User: The target is YceD, a large ribosomal RNA subunit accumulation protein from Sutterella: MQTIDIFEFARRRQTLSGTISVADMPQLSAFLADTTGEIRWFAEGLGERRGRPAARLEIEGEVAMPCAFCNGPVPTEVYSDAVFLVVKTEAEADAIPVDEDEEDEEVTVGSNRFSIAAWVEEEAILSLPATTSHDEGCEGTEVFEEKRAEEEAAEERAREERPNPFAALAGLKTGR

The starting design is a 70-residue minibinder: SNDLEKKFRKPPVHRLVKKTMKEGQEITDEYMEKMDNEESDDDREMLFMEFMMELMNFMKRFMDILEVLQ

A model of the two together, with the target as the first chain:
Amino acid sequence: MQTIDIFEFARRRQTLSGTISVADMPQLSAFLADTTGEIRWFAEGLGERRGRPAARLEIEGEVAMPCAFCNGPVPTEVYSDAVFLVVKTEAEADAIPVDEDEEDEEVTVGSNRFSIAAWVEEEAILSLPATTSHDEGCEGTEVFEEKRAEEEAAEERAREERPNPFAALAGLKTGR
Amino acid sequence: SNDLEKKFRKPPVHRLVKKTMKEGQEITDEYMEKMDNEESDDDREMLFMEFMMELMNFMKRFMDILEVLQ
Repeated sequence: MQTIDIFEFARRRQTLSGTISVADMPQLSAFLADTTGEIRWFAEGLGERRGRPAARLEIEGEVAMPCAFCNGPVPTEVYSDAVFLVVKTEAEADAIPVDEDEEDEEVTVGSNRFSIAAWVEEEAILSLPATTSHDEGCEGTEVFEEKRAEEEAAEERAREERPNPFAALAGLKTGR
Repeated sequence: SNDLEKKFRKPPVHRLVKKTMKEGQEITDEYMEKMDNEESDDDREMLFMEFMMELMNFMKRFMDILEVLQ
């Protein structure tokens, strides 16, 4: 896979683009229902930002994430467009403040043999939604509805003891 | 220890933690709102169960991603 000197890439305002199959991204694939799909990427050197070399990475694609109920594929958009300040060490990265409510630059530790594929895969992993599920009409929806019916039957029996909303929460905590 | 601090200093780990805190707060806010608006004790208990399951899946996803980013 292609490597670059990201400091020079940034300073010289170079551009590169490409496409990586999900099947060629084993760390990303570990979170997916299958290896179908691809990630398109565009990288651009921006010169400097805040006195540091800066580069932009945009990724776009569609992957198959597992449904929370049936574990079958859910078409899921992957998109990110971020500017990275390129630093030399992790200590330098720690010195840059992070503001969670603003779209500030991100930070990456660069090198003269910087892997584009690793950069794209990492960004894709960080762009996955926390959970995914089919809306309706899948086998998992039917299983979920069956489990709700079973839970309702169990809750009906429990109602004879005047259920307490916090009792259910406390029961879950004691299961640990 | 110093090793745990180094582990969390990596830039992608910082991004994961920030994303996780934001998403966790959003999930919590959503379920608290739903439960506050639910008048049925049984349905509120079901919402509690769904919330706890979603939090468990969420935390598992976080730990799995953290392991990959090491």

How does it sit?

Reply: Mainly through its second and third helices. In the second, Arg15 forms salt bridges with target Glu106 and Glu123, and Lys19 hydrogen-bonds to the backbone of target Leu128. In the third, Phe58 rests on target Ala130, while Ile65 and Val68 meet target Phe31. All structures and binding effects here are computed, not measured.

User: What does editing binder methionine 46 to lysine do?

Reply: Met46, in the third helix, lies against target Arg148. Predicted binding is unchanged, so the start remains the incumbent, the design to beat and build on. The pose shifts and lysine finds no lasting partner, suggesting that the contact is dispensable.

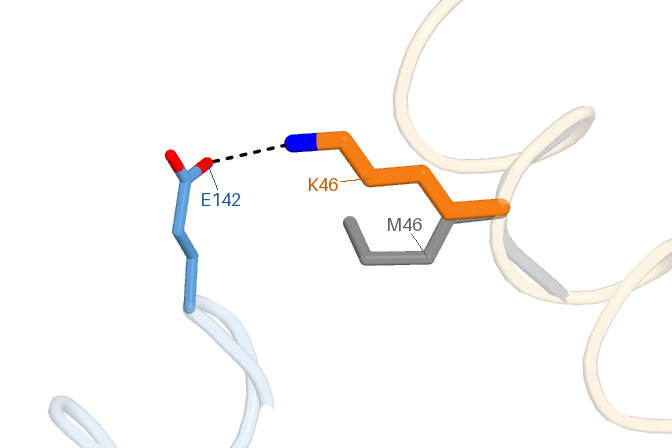
Methionine 46 to lysine near target Glu142, with the old side chain gray, the new orange and target residues blue. Only one of the repeated predictions is pictured each time, with dashes for its possible hydrogen bonds; a bond that most other predictions lack is treated as absent in the text.

User: And methionine 46 to glutamine?

Reply: This is predicted to be neutral. Glutamine keeps the contact with target Arg148 in a shifted pose, but is not carried forward.

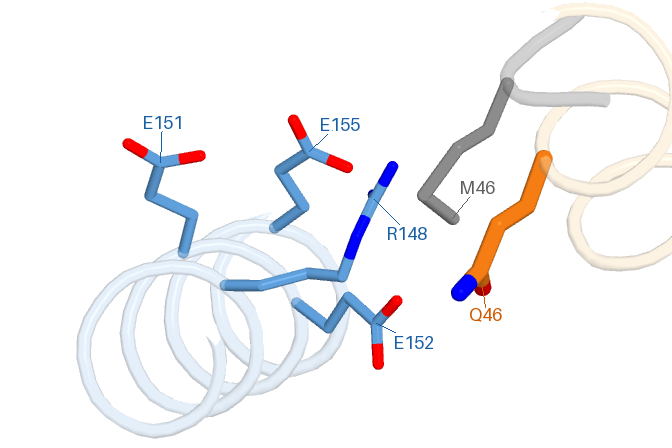
Methionine 46 to glutamine near target Arg148 and Glu151.

User: What about glutamate 54 to leucine?

Reply: Glu54, in the third helix, only grazes target Thr131. The modelled interface improves greatly, and this variant becomes the incumbent. Leucine nestles against target Phe69 and Thr131. As the pose shifts, binder Glu50 also reaches Phe69 and binder Glu23 hydrogen-bonds to the backbone of target Ala130, though a few other contacts go. A nonpolar side chain probably suits the aromatic ring better than a charge, which is costly to bury.

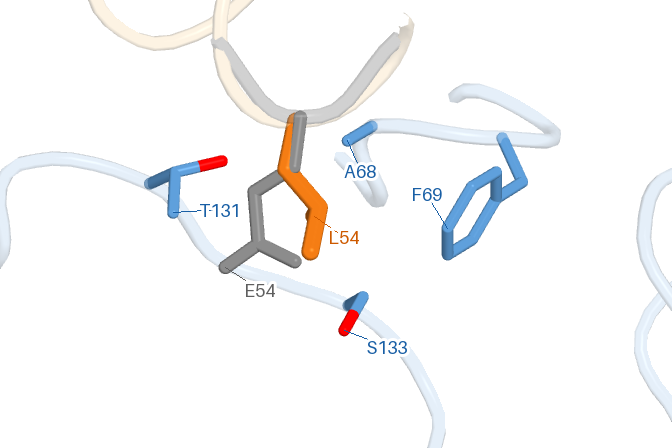
Glutamate 54 to leucine beside target Phe69 and Thr131.

User: Lysine 19 to histidine, with glutamate 23 to methionine?

Reply: These second-helix residues hydrogen-bond to the target backbone at Leu128 and Ala130, respectively. Predicted binding is greatly reduced, so the incumbent stays. Histidine just brushes target Leu126, while methionine lies on target Pro129 and Ala130. Both hydrogen bonds disappear, as do those from binder Asn57 and Arg61 to target Thr131 and Thr132. A looser hold on this loop is the likely cause, though neither edit is isolated.

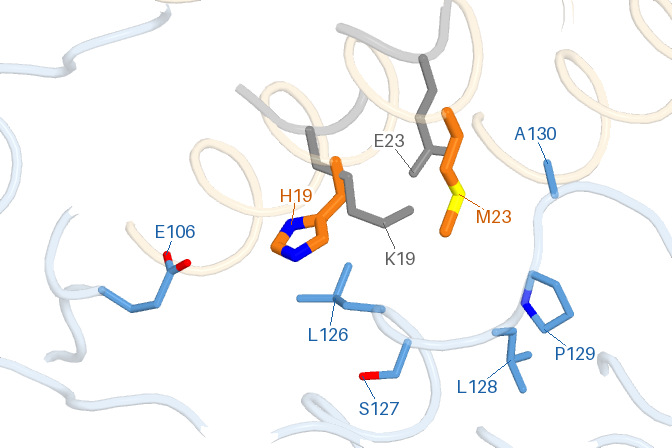
Lysine 19 to histidine and glutamate 23 to methionine along target Leu126 to Ala130.

User: Histidine 14 to glutamine, with isoleucine 27 to leucine?

Reply: In the second helix, His14 touches target Val98 and Ile27 skims target Thr131. The pair is predicted to be beneficial, and both edits enter the incumbent. The contacts stay the same, so they explain neither the gain nor which edit supplies it.

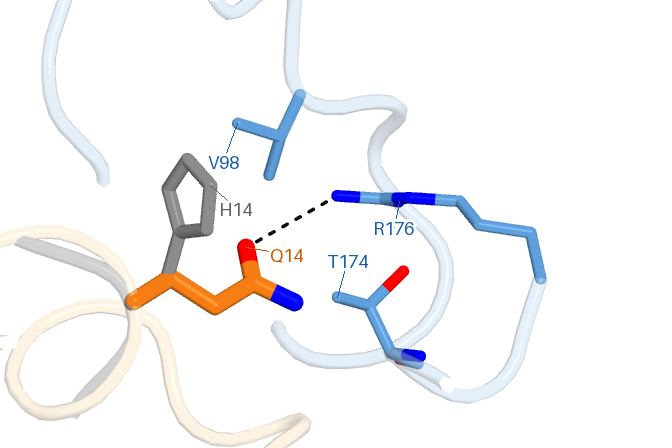
Histidine 14 to glutamine beside target Val98.

User: Phenylalanine 8 to methionine?

Reply: Phe8, in the first helix, leans on target Leu172. Predicted binding is unchanged and the incumbent stands. The pose moves and methionine has no stable partner, so that contact probably adds little.

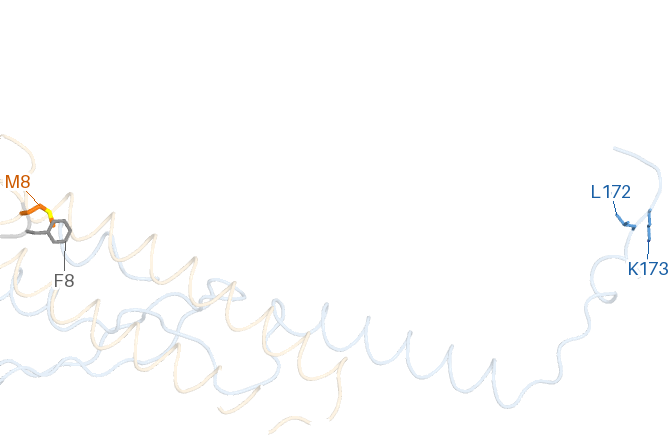
Phenylalanine 8 to methionine near target Leu172 and Lys173.

User: How about phenylalanine 8 to valine, with leucine 27 to lysine?

Reply: Phe8 meets target Leu172, and Leu27 scarcely reaches target Thr131. The variant is predicted to be neutral and is set aside. Valine loses the contact, lysine stays marginal, and binder Leu54 slips off Thr131. Both edited positions seem tolerant.

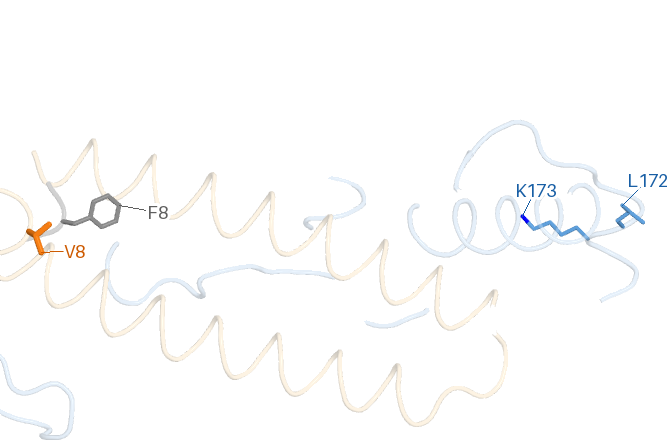
Phenylalanine 8 to valine near target Leu172 and Lys173.

User: Glutamine 25 to asparagine?

Reply: Gln25, in the second helix, has no regular target partner. Predicted binding is unchanged, so glutamine stays. The shorter amide finds no partner either.

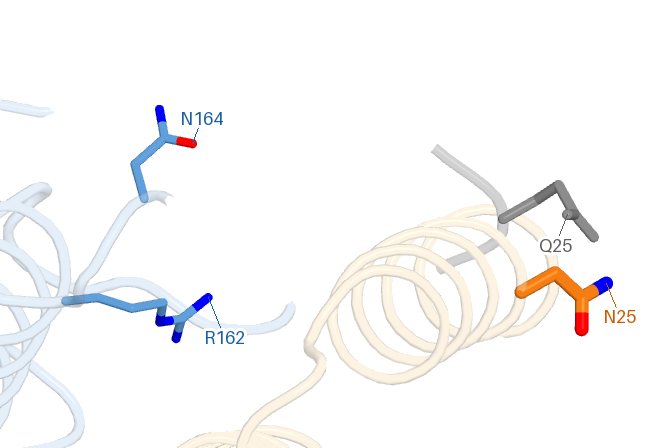
Glutamine 25 to asparagine, with target Arg162 and Asn164.

User: Phenylalanine 8 to tyrosine, with arginine 15 to tyrosine?

Reply: Phe8 touches target Leu172, while Arg15 pairs with target Glu106 and Glu123 and lies on target Leu126. The modelled interface deteriorates sharply, and neither edit is kept. In the shifted pose, Tyr8 has no lasting contact and Tyr15 merely rests against Glu106. Since other variants tolerate losing Phe8, the missing salt bridges are the likelier cause, although neither tyrosine is tested alone.

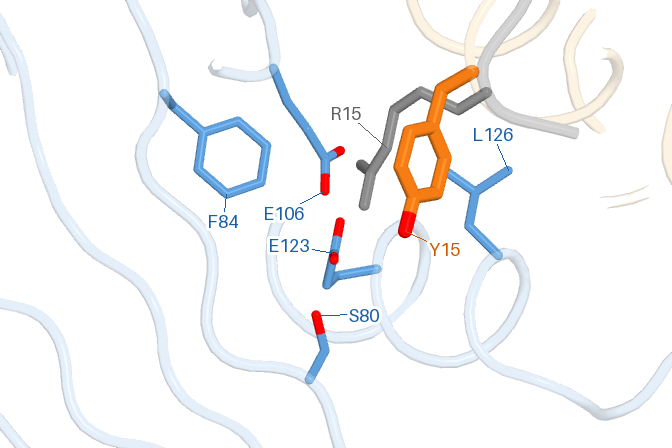
Arginine 15 to tyrosine among target Glu106, Glu123 and Leu126.

User: Phenylalanine 58 to methionine?

Reply: Phe58 sits against target Ala130 and Phe166. Predicted binding is improved, making this the incumbent. Methionine contacts target Ala130 and Thr131, the pose adjusts, and binder Met46 meets target Arg148. A flexible chain may fit this loop better than a rigid ring.

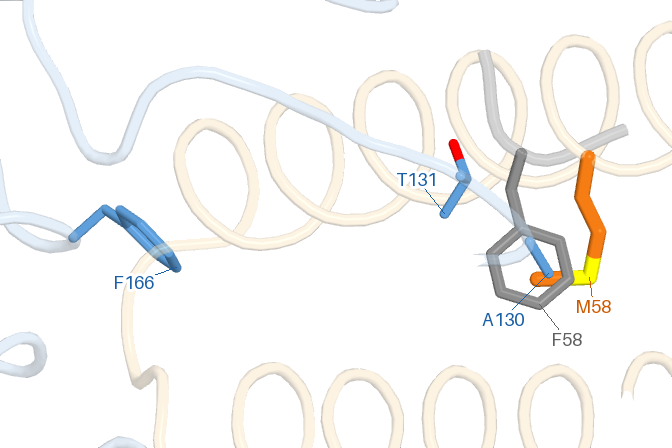
Phenylalanine 58 to methionine near target Ala130, Thr131 and Phe166.

User: Arginine 44 to aspartate, with leucine 54 to asparagine?

Reply: Arg44, in the third helix, has no consistent target contact, while Leu54 engages target Phe69 and Thr131. Predicted binding is reduced by a wide margin, and the incumbent holds. Aspartate finds no partner, asparagine only grazes Thr131, and binder Glu23, Glu50 and Asn57 lose contacts too. Lost nonpolar packing at position 54 probably matters most, given the earlier gain from leucine alone, but the aspartate could contribute.

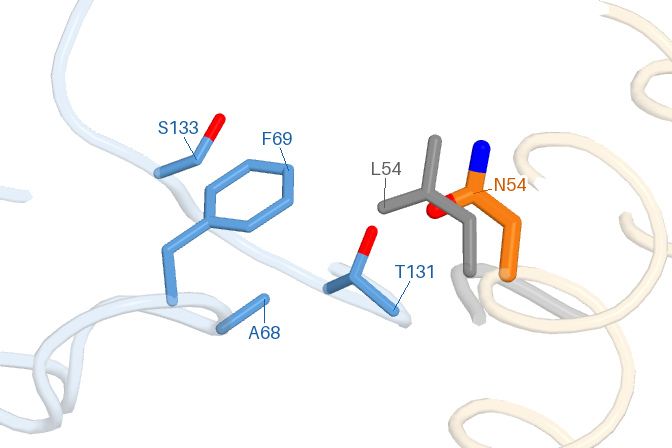
Leucine 54 to asparagine beside target Phe69 and Thr131.

User: Aspartate 64 to tryptophan?

Reply: Asp64, late in the third helix, touches target Phe31. The edit is predicted to be neutral and is not adopted. Tryptophan meets the same ring, its bulk apparently adding little.

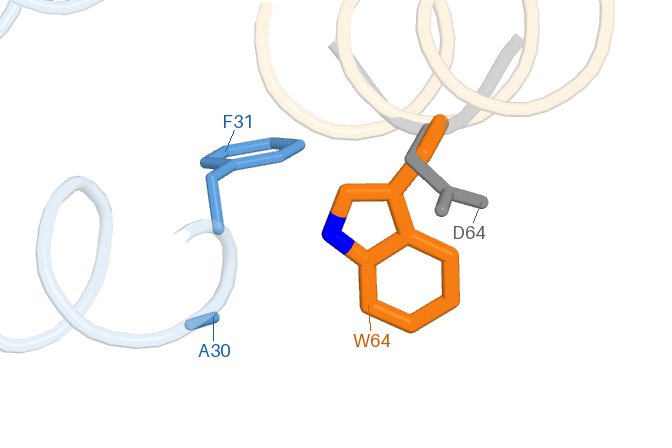
Aspartate 64 to tryptophan beside target Ala30 and Phe31.

User: Serine 40 to aspartate, with aspartate 43 to lysine?

Reply: Ser40, in a loop, has no firm target contact, and Asp43, in the third helix, forms a salt bridge with target Arg148. Predicted binding is unchanged, as is the incumbent. Asp40 stays free, Lys43 hardly reaches Arg148, and binder Met46 loses touch with it. The bridge appears expendable.

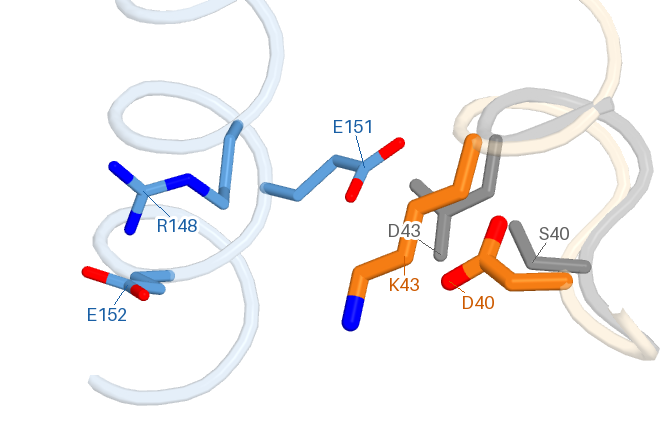
Serine 40 to aspartate and aspartate 43 to lysine, with target Arg148.

User: Aspartate 42 to tyrosine?

Reply: Asp42, early in the third helix, brushes target Arg148. This is predicted to be neutral, so aspartate remains. Tyrosine hydrogen-bonds to the Arg148 backbone and lies against that residue and target Glu151, but the added contacts bring no evident advantage.

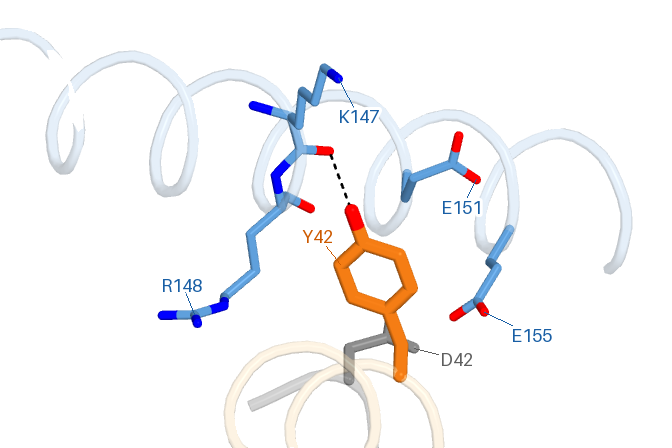
Aspartate 42 to tyrosine near target Arg148 and Glu151.

User: Glutamate 39 to aspartate?

Reply: Glu39 is a loop residue without a settled target partner. Predicted binding is unchanged and the incumbent continues. Aspartate keeps the charge and is equally unengaged.

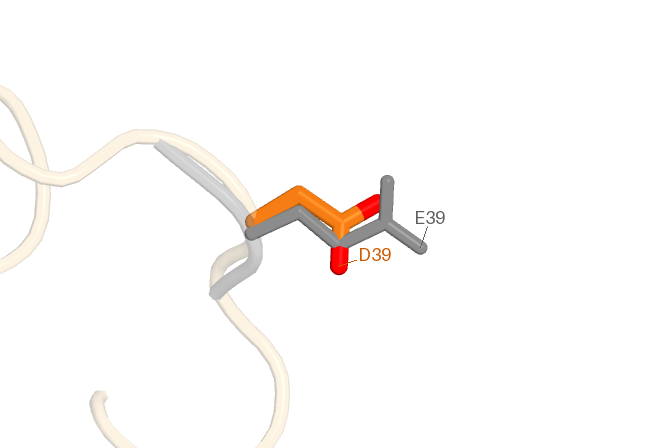
Glutamate 39 to aspartate, with no target residue close enough to draw.

User: Glutamine 14 to isoleucine?

Reply: Gln14 rests on target Val98. The edit is predicted to be neutral, leaving glutamine in place. Isoleucine keeps that contact, so greater hydrophobicity seems to offer nothing here.

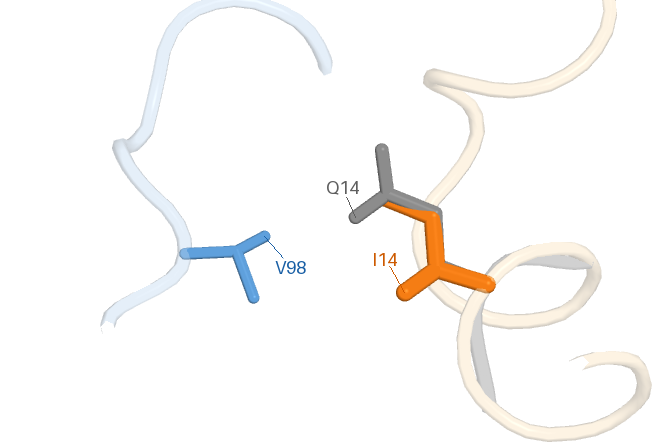
Glutamine 14 to isoleucine beside target Val98.

User: Arginine 44 to isoleucine?

Reply: Arg44 makes no sustained contact with the target. Predicted binding is unchanged, so arginine is retained. Isoleucine makes none either, which may explain the tolerance, although binder Glu50 now touches target Phe144.

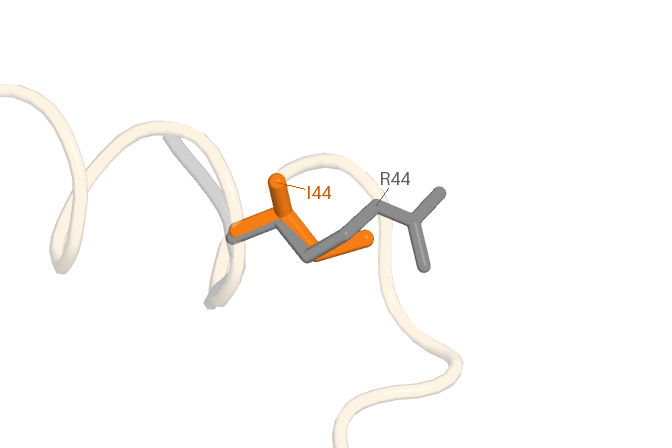
Arginine 44 to isoleucine, with no target residue within drawing range.

User: Lysine 10 to arginine, with serine 40 to glutamate?

Reply: Both lie in loops, Lys10 skimming target Asp94 and Ser40 lacking a partner. The pair is predicted to be neutral and is not kept. Arginine only brushes target Glu90 and Asp94, and glutamate stays free, so both seem peripheral.

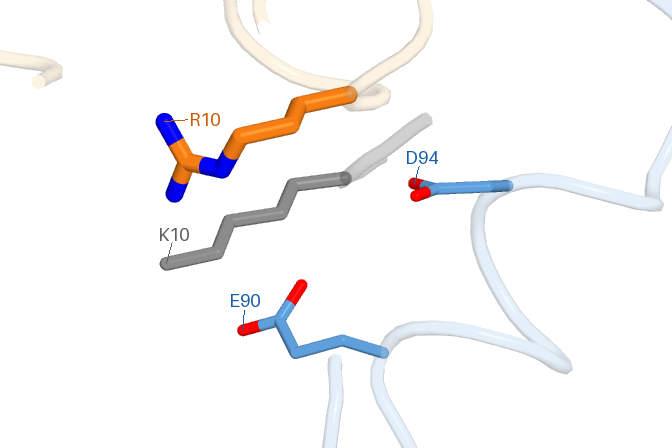
Lysine 10 to arginine near target Glu90 and Asp94.

User: Which design is best overall?

Reply: The incumbent carrying glutamate 54 to leucine, histidine 14 to glutamine, isoleucine 27 to leucine and phenylalanine 58 to methionine. Its predicted binding is greatly improved over the start, and its interface is modelled with confidence. Its sequence is: SNDLEKKFRKPPVQRLVKKTMKEGQELTDEYMEKMDNEESDDDREMLFMEFMMLLMNMMKRFMDILEVLQ

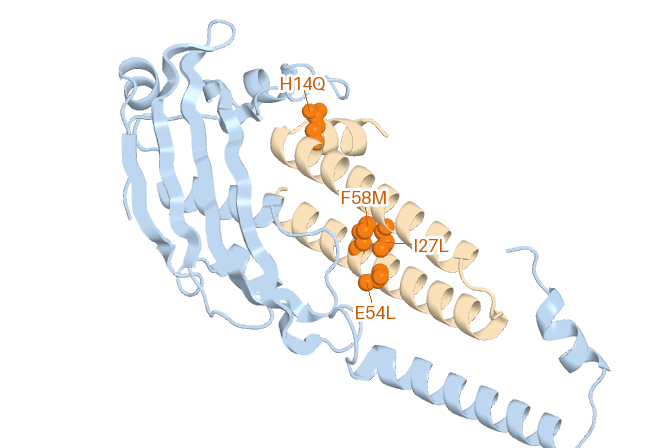
The final complex, with the target pale blue, the binder pale orange and side chains that differ from the start as orange spheres.

User: What does this target want from a binder?

Reply: The predictions favor nonpolar leucine at binder position 54, against target Phe69 and Thr131, and flexible methionine at 58, beside target Ala130. They also favor keeping positively charged Arg15 by target Glu106 and Glu123, and the polar binder residues Lys19, Glu23, Asn57 and Arg61, which hydrogen-bond along the target loop from Leu128 to Thr132. That support comes from paired edits and contacts, so individual contributions are uncertain. Binder Ile65 and Val68 cover target Phe31 but are untested.

The predictions argue against a polar or charged residue at binder position 54, and against giving up the Arg15 salt bridges or the loop hydrogen bonds. They offer little reward for more bulk at binder position 64, extra contacts around target Arg148, or edits to residues without a target partner.